# Fitting a Helical Minibinder to Anti-Sigma F Factor

A site that mixes hydrophobic side chains, charged groups and exposed backbone poses a double chemical problem: a binder must cover the nonpolar surface while leaving each polar group either a partner or access to water. Anti-sigma F factor presented such a site, built from helices and neighboring loops, to a 63-residue minibinder. All structures and binding outcomes described here were computed, and none was measured.

Target sequence: MSIVNYVRFEFPSLPENVSFARSCVGAFVSQLNCTLDDIEEIKLVVSEAVSNCIIHGYENRNDGKIEIIASLLDDRSLELTVKDYGKGIENLEQAMQPSYSSDPNRMGLGFTFMKSFMDEMEISTQPHEGTSVLLKRHFLNRDRQAYA

Starting binder: MTEAELKKEVKFLAKELFKLREIIKELNEKGIDNEESKKIVSLFEETYVRYYEVFEKLEEAEK

The predicted pose of the binder on its target:
């Protein structure tokens, strides 16, 4: 596997940067000649990943750093890393469990939500050192996909 | 359900959860708490339970 193209950018944990990050990664992924549904799904994943950094990692502080690396590989894969330097996750296994509360602002929904659209997900986290989420998805060539 | 069917259902339910969450967030910002808003919250909760059930079935099928 080799990287064909990449983008790396960072921004403060401002709520308005969720839409900025979503748009940037969406435009980047469009290079793969994938479907509009594929692109919209990646946009949803980016929205959740960045929202998790803001809400969970930084507890809605606006001065935290969020870093995104998106790489397109020669096998038509996207490799996406979203990293924060916030409070981290003390019990990752518990954070992956379904919430007993249906509060829409609960973070646990975010990881299973992201995994629903991605082929692989790896979470690296330590308390008080932040969280990094690595996500991978392979895209079929649009010309070879069956319409259903 | 086949693995392919489970994948489609998981994605569908995830998209529905996202939509419902955004609606609930808007209602909360506007201070709306009435019978209709309570139905939307209930629908979110029901959809969340179904989503988790299908997600776990998909995880088992991929083993």
């Amino acid at each position: 596997m080799s990287i064909v193209n990449y983008v790396r950018f960072e921004f403060p944990s401002l709520p308005e940067n969720v839409s900025f990050a979503r748009s940037c990664v969406g435009a980047f992924v469009s290079q793969l000649n994938c479907t509009l549904d594929d692109i919209e799904e990646i946009k949803l994943v980016v929205s959740e990943a960045v929202s998790n950094c803001i809400i969970h990692g930084y507890e809605n502080r606006n001065d935290g750093k969020i870093e995104i690396i998106a790489s397109l590989l020669d096998d038509r894969s996207l490799e996406l890393t979203v990293k924060d330097y916030g409070k981290g996750i003390e019990n990752l296994e518990q954070a992956m469990q379904p919430s007993y509360s249906s509060d829409p602002n609960r973070m646990g929904l975010g990881f299973t939500f992201m995994k629903s659209f991605m082929d692989e997900m790896e979470i690296s986290t330590q308390p008080h050192e932040g969280t990094s989420v690595l996500l991978k998805r392979h895209f079929l060539n649009r010309d070879r996909q069956a319409y259903a | 359900m086949t693995e392919a069917e489970l994948k489609k259902e998981v994605k569908f339910l995830a998209k529905e959860l996202f939509k419902l969450r955004e609606i609930i967030k808007e209602l909360n910002e506007k201070g709306i708490d009435n019978e209709e808003s309570k139905k939307i919250v209930s629908l979110f909760e029901e959809t969340y339970v179904r989503y988790y059930e299908v997600f776990e079935k998909l995880e088992e099928a991929e083993k």

Helix 1 of the binder ran past target residues E41, L44, E48, F113 and F117. Helix 2 lay against target T112, K115 and S116 and the loop containing P98 and L109. Each mutant was built from the working design, the best binder so far, and compared with it. Its substitutions were carried forward only if predicted binding improved.

## The two helices and their target partners

According to the model, V10S+F44Y+Y52E probably lowered affinity sharply. On helix 1, S10 hydrogen-bonded to target S116, where valine had simply packed. On helix 2, Y44 settled against target P104 and L109, whereas phenylalanine had only grazed L109, and E52 kept tyrosine's contact with target P98 while bonding to the S99 backbone. The new bonds may not have repaid the cost of stripping water from polar groups, but no single substitution could be blamed.

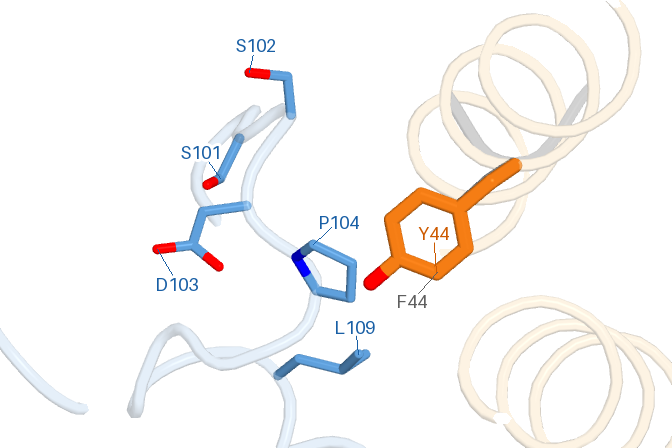
Binder substitution F44Y near target S101, S102, D103, P104 and L109, with the old side chain gray, the new one orange and target residues blue. Each close-up shows one of several predicted models, with close polar atoms joined by dashes; the text follows the consensus of the predictions, so the two can differ.

With K15H swapped in, the binder was predicted to end up much weaker. The helix 1 lysine had formed a salt bridge with target E41 and rested on F117, and histidine kept only the F117 contact. Binder F44 gained a contact with target P104. The lost charge pair was one possible cause, and a poor fit of the short, rigid imidazole was another.

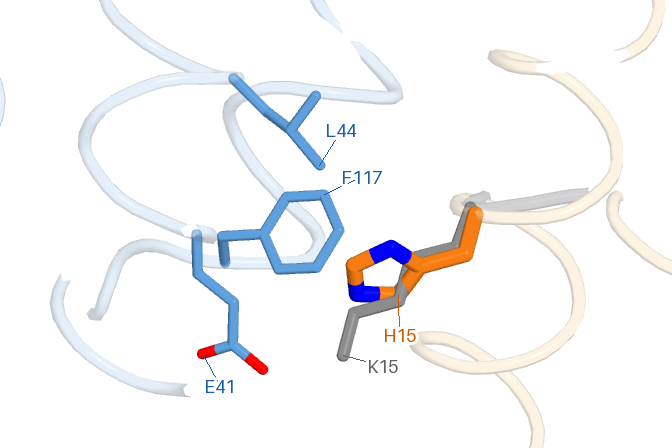
Binder substitution K15H near target E41, L44 and F117.

The A14T+K15E+E45D mutant was predicted to bind far worse, and it could not be placed reliably on the target. Binder A14 had fitted against target F113 and F117, binder K15 had paired with target E41, and E45 on helix 2 had lacked a steady partner. Crowding by threonine or repulsion between glutamates was plausible, but without a pose both remained conjecture.

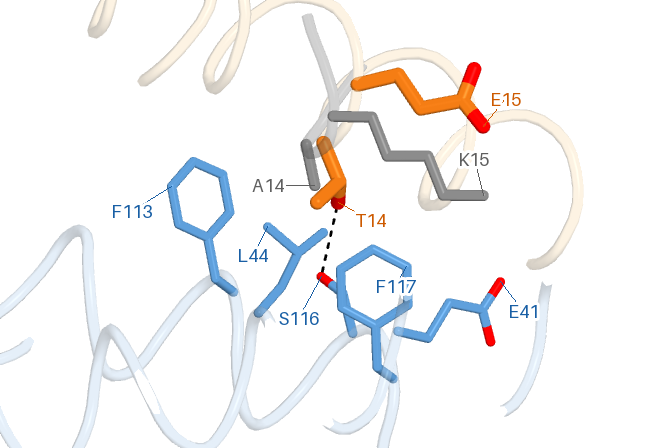
Binder substitutions A14T+K15E with target E41, L44, F113, S116 and F117.

For V10I+E45D+F55T, the prediction in brief was much poorer binding. Binder I10 touched target S116 as valine had, and binder D45 merely brushed target S101 and S102. On helix 2, T55 lost the phenylalanine's packing against target T112 and K115, and the salt bridge from binder E59 to target K115 also disappeared. Removing the ring may have loosened this end of the helix, although that substitution was not isolated.

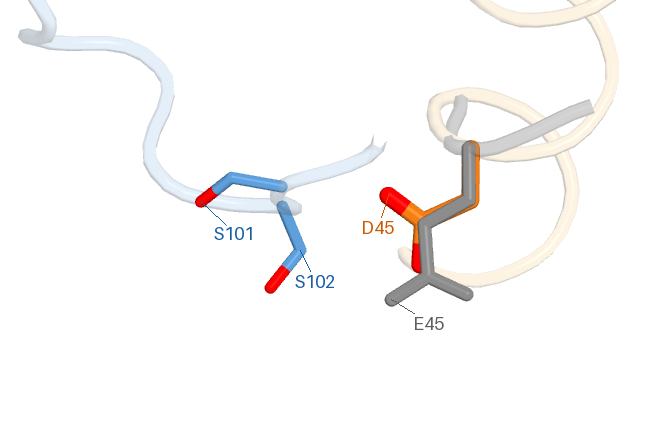
Binder substitution E45D near target S101 and S102.

## The patch around target E41 and F117

The model indicated that K11E probably lowered affinity. Lysine on helix 1 had formed a salt bridge with target E41 and lain against F117, though near the positive R137. Glutamate preserved the F117 contact but put a negative charge beside E41, presumably turning attraction into repulsion.

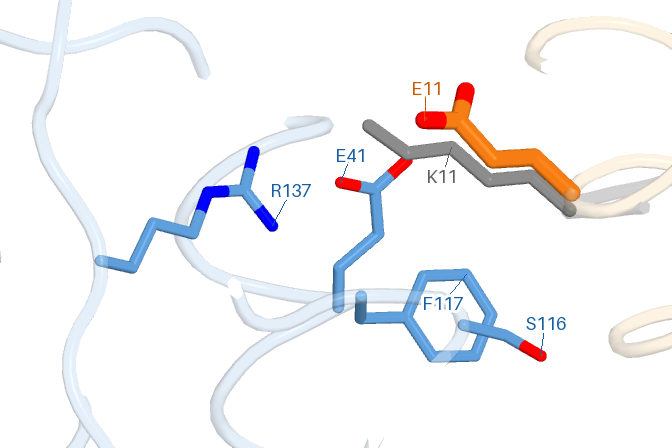
Binder substitution K11E near target E41, S116, F117 and R137.

Swapping in K11L left a binder of weaker predicted affinity. Leucine still covered target F117 but no longer engaged E41. Elsewhere, binder V10 lost target S116, while binder N28 reached target P104. Since leucine introduced no repulsion, the result suggested that the lysine's salt bridge was useful in itself.

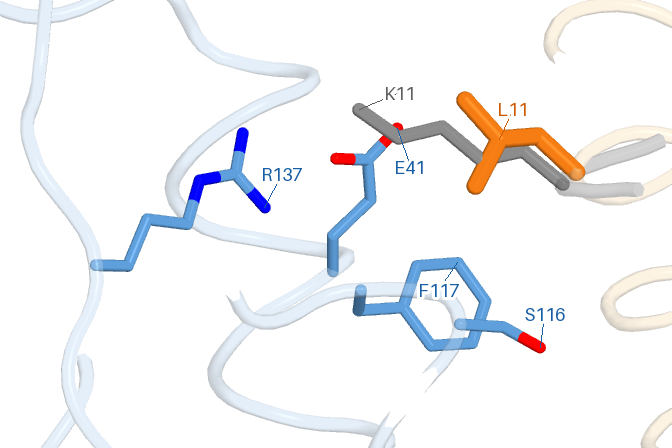
Binder substitution K11L near target E41, S116, F117 and R137.

The K11N+K15D+Y52H mutant was expected to bind much worse. No dependable pose emerged, so its contacts were unknown. It removed both binder lysines that had paired with target E41, put an acid in place of one, and shrank the ring that had rested on target P98. A charge mismatch was a reasonable but unproven explanation.

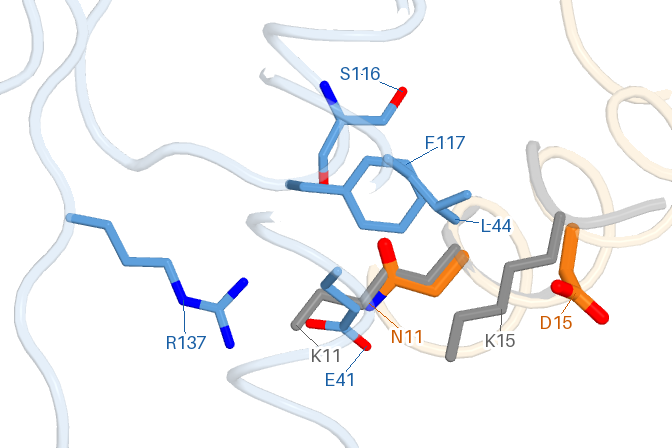
Binder substitutions K11N+K15D, laid onto the earlier design's pose, with target E41, L44, S116, F117 and R137.

## The surface from target L109 to S116

By the model's estimate, Y51W probably raised affinity, and this mutant became the working design. Tyrosine on helix 2 had packed against target T112 and hydrogen-bonded to S116 and to the backbone of T112 and F113. Tryptophan kept the packing and the S116 bond but gave up the backbone bonds. Its broader ring, which still carried a hydrogen-bond donor, may have filled the space better.

Neighboring contacts changed too. Binder L17 replaced A14 against target F113, and binder Y48 gained packing and a hydrogen bond with target T112. Binder F55 left that threonine, and binder E59 lost its salt bridge.

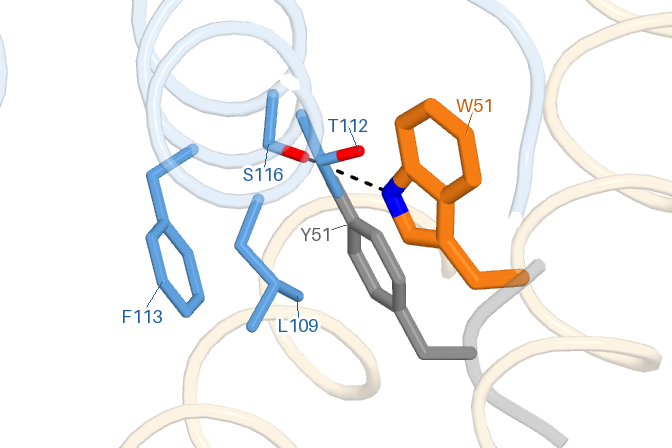
Binder substitution Y51W near target L109, T112, F113 and S116.

Once R21L was swapped in, the modelled binder came out far weaker. Arginine on helix 1 had formed a salt bridge with target E48 while lying against P104, L109 and F113. Of these, leucine retained only P104, and binder Y48 also lost its hold on target T112. Arginine apparently suited the position by combining a long stem for packing with a charged tip.

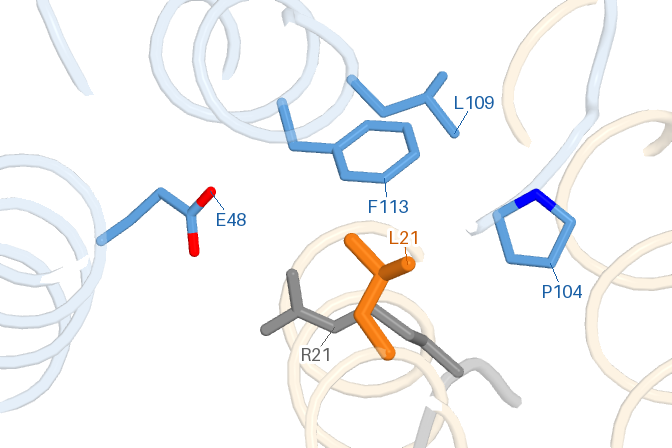
Binder substitution R21L near target E48, P104, L109 and F113.

The computed verdict on F44N+Y48R+F55A was a large loss of binding. All three substitutions removed aromatic rings from helix 2. Binder N44 lost target L109, binder R48 traded contacts with target L109 and T112 for glancing ones along the loop, and binder A55 no longer reached target K115. The combined loss of packing probably outweighed the contacts gained elsewhere.

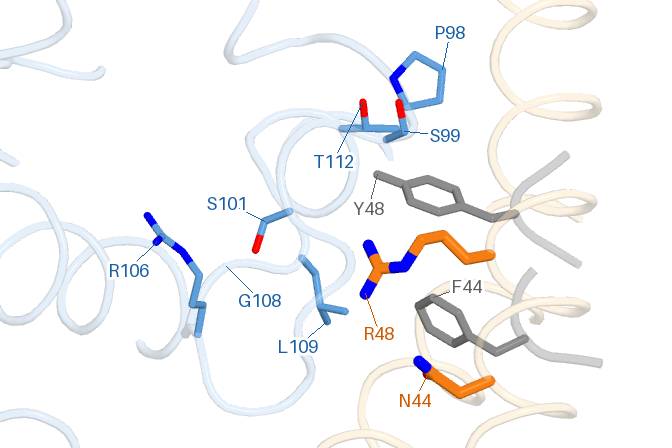
Binder substitutions Y48R+F44N near target P98, S99, S101, R106, G108, L109 and T112.

The V54T mutant was predicted to bind about as well as the working design and was not retained. Neither side chain at this helix 2 position made steady contact with the target. Threonine also resembles valine in shape, so the interface presumably had little to adjust to.

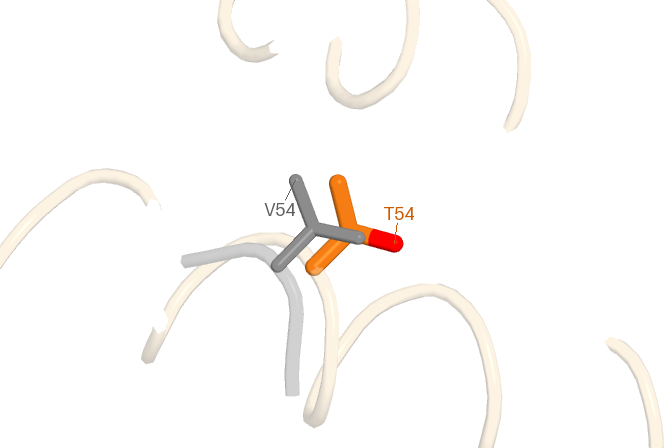
Binder substitution V54T, with no target residue close enough to be drawn.

## The helix 1 face and the target loop

In the model, A14Y+K15R+F18M probably reduced affinity greatly, and no reliable pose was found. Binder A14 had sat against target F117, binder K15 against target E41 and F117, and binder F18 against target L44 and F113. Arginine preserved the charge, so suspicion fell on shape: tyrosine may have been too bulky for the alanine's space, and methionine lacked a flat packing face. These effects could not be separated.

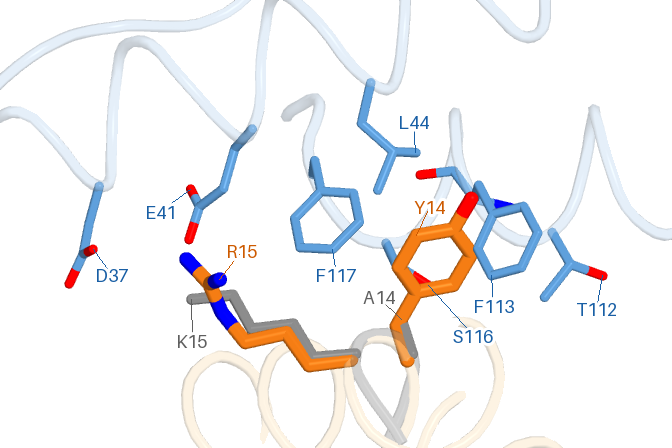
Binder substitutions A14Y+K15R, laid onto the earlier design's pose, with target D37, E41, L44, T112, F113, S116 and F117.

Introducing K15Q left predicted binding much like that of the working design, which kept its lysine. Glutamine lost the salt bridge to target E41 but stayed against F117, and binder F44 picked up target S102. The bridge therefore appeared dispensable, at least with binder W51 present. Histidine had lost the same bridge, so its poor result may have reflected its shape or the earlier background; the contacts did not explain the difference.

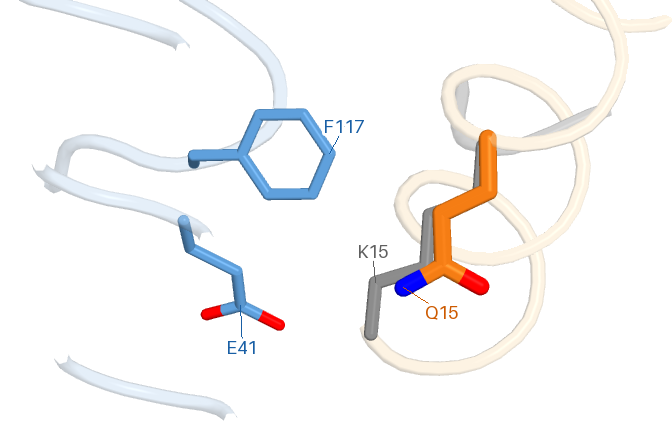
Binder substitution K15Q near target E41 and F117.

For V10A+K25R+Y48I, the forecast was much weaker binding. Binder A10 scarcely reached target S116, and binder I48 moved onto target Y100, giving up the tyrosine's packing on L109 and T112 and its bond to T112. On helix 1, R25 kept the lysine's contact with target P104 and added hydrogen bonds to its backbone and to N105. Those gains seemingly could not offset the losses.

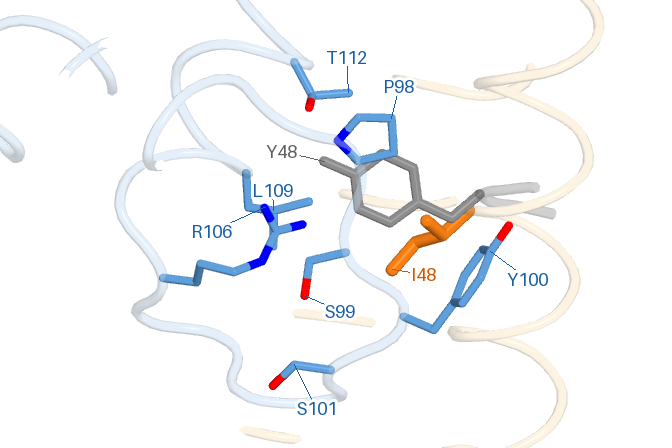
Binder substitution Y48I near target P98, S99, Y100, S101, R106, L109 and T112.

The K15F+F44H+V49I mutant bound far worse in the model. Binder F15 left target E41 and F117 for L44, and binder H44 left target L109 for Y100 and M107, hydrogen-bonding to Y100. Binder position 49 had no steady contact before or after. Binder F18 also lost target F113, suggesting that the new contacts came at the expense of the hydrophobic core.

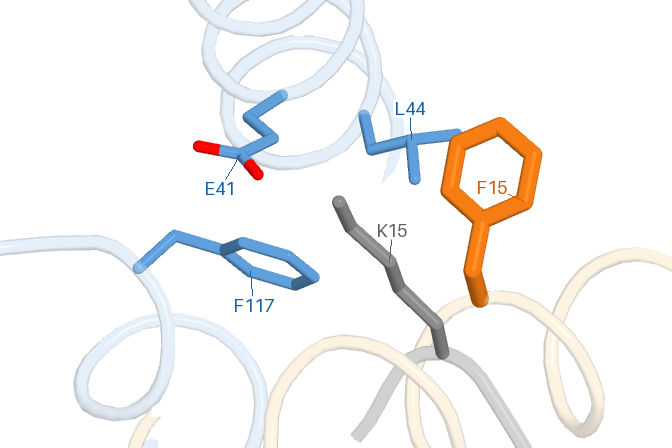
Binder substitution K15F near target E41, L44 and F117.

## The loop around target R106 and the charged rim

The model suggested that K7A+K11Y+Y48E probably cut affinity severely. Binder A7 gave up only a faint contact with target D119. Binder Y11 replaced the salt bridge to target E41 with a hydrogen bond, while the glutamate at binder position 48 left target L109 and T112 to pair with R106. Losing binder K11 likely contributed, given the single mutants, and the new salt bridge did not rescue the combination.

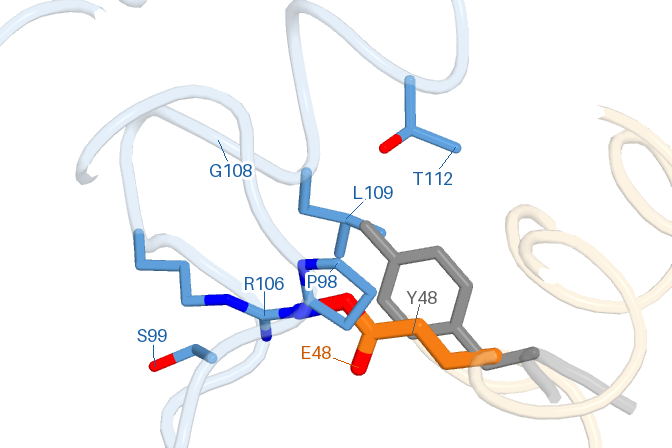
Binder substitution Y48E near target P98, S99, R106, G108, L109 and T112.

With R21L+I23R+Y48K in place, the binder was predicted to end up weaker. In a shifted pose, binder L21 lacked the salt bridge to target E48 but lay against M107, G108 and L109. Binder K48 exchanged the tyrosine's contacts for a bond to the target S101 backbone, and binder position 23 remained outside the interface. The penalty was milder than for R21L alone, hinting that the other substitutions partly compensated.

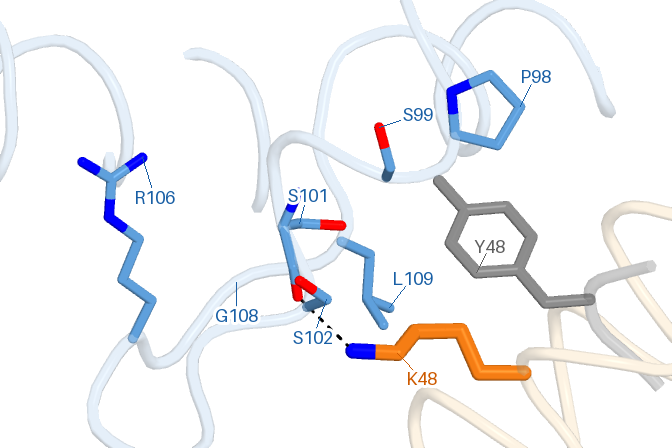
Binder substitution Y48K near target P98, S99, S101, S102, R106, G108 and L109.

The K11S mutant was computed to bind worse. Serine was too short to do more than graze target E41 and F117. Acidic, hydrophobic and small polar replacements had thus all fallen short, supporting the inference that this position favored both length and positive charge.

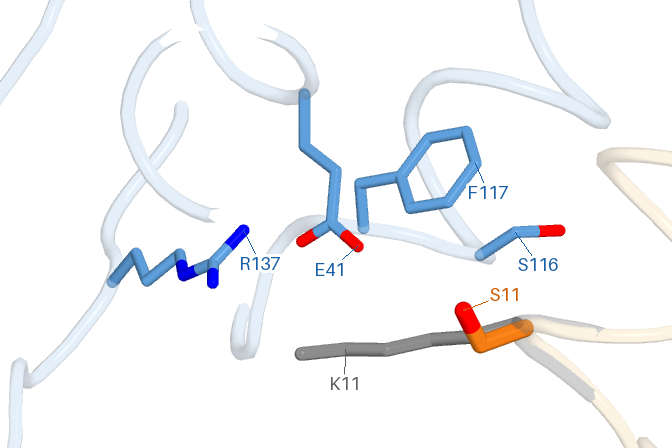
Binder substitution K11S near target E41, S116, F117 and R137.

For K25E+Y48K+L58R, the prediction in brief was better binding, and all three substitutions entered the working design. The pose shifted. Binder E25 lost the lysine's contact with target P104, and binder K48 left target L109 and T112 to bond to the R106 backbone. On helix 2, where L58 had lacked a steady partner, R58 packed against target S116 and hydrogen-bonded to the backbone of K115 and S116, despite the nearby charge of K115.

On helix 1, A14 regained target F113, binder L17 moved to target L109, and binder F18 reached target S47. The new backbone bonds and this repacking offered a plausible explanation, but no substitution could be credited alone.

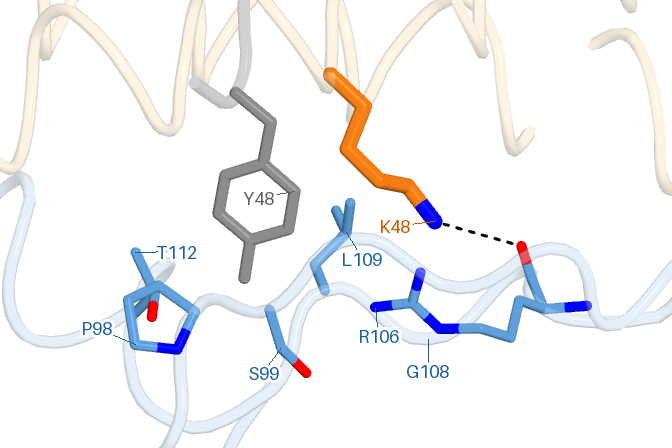
Binder substitution Y48K near target P98, S99, R106, G108, L109 and T112.

## The interface as a whole

The best design overall carried K25E+Y48K+Y51W+L58R. It had a confidently modelled interface and was predicted to bind far better than the starting binder.

Final binder: MTEAELKKEVKFLAKELFKLREIIEELNEKGIDNEESKKIVSLFEETKVRWYEVFEKREEAEK

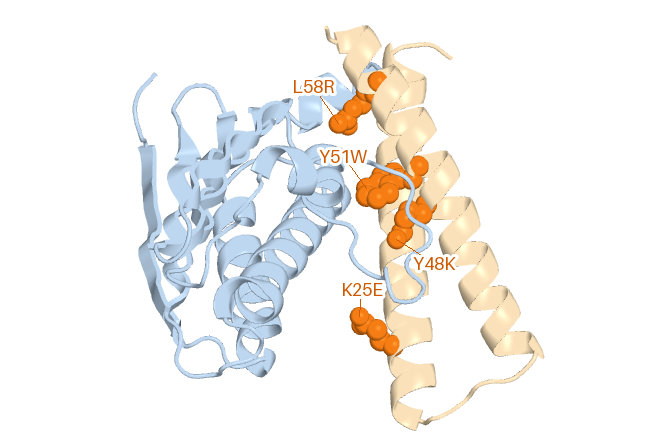
The whole final complex, with the target pale blue, the binder pale orange and the side chains that differ from the start as orange spheres.

On binder helix 1, the predictions favored long, positive side chains opposite the target's glutamates: K11 for target E41 and R21 for target E48. Binder position 15 accepted lysine or glutamine, whereas histidine fared badly. The small A14 and aromatic F18 of the binder covered the patch formed by target L44, F113 and F117, although they were changed only in combinations.

On helix 2, the clearest preference was for tryptophan at position 51, which finally lay against target L109, T112 and F113 and bonded to S116. Binder F44, Y52 and F55 supplied further aromatic packing, and every combination that replaced one of them fared much worse. Binder K48 and R58, both long donors reaching the target backbone, were favored as a set with E25.

The predictions argued against removing the positive charge at binder position 11 or 21, placing acids opposite target E41 and, less certainly, enlarging binder A14 or trading the rings at 44, 52 and 55 for smaller or more polar side chains.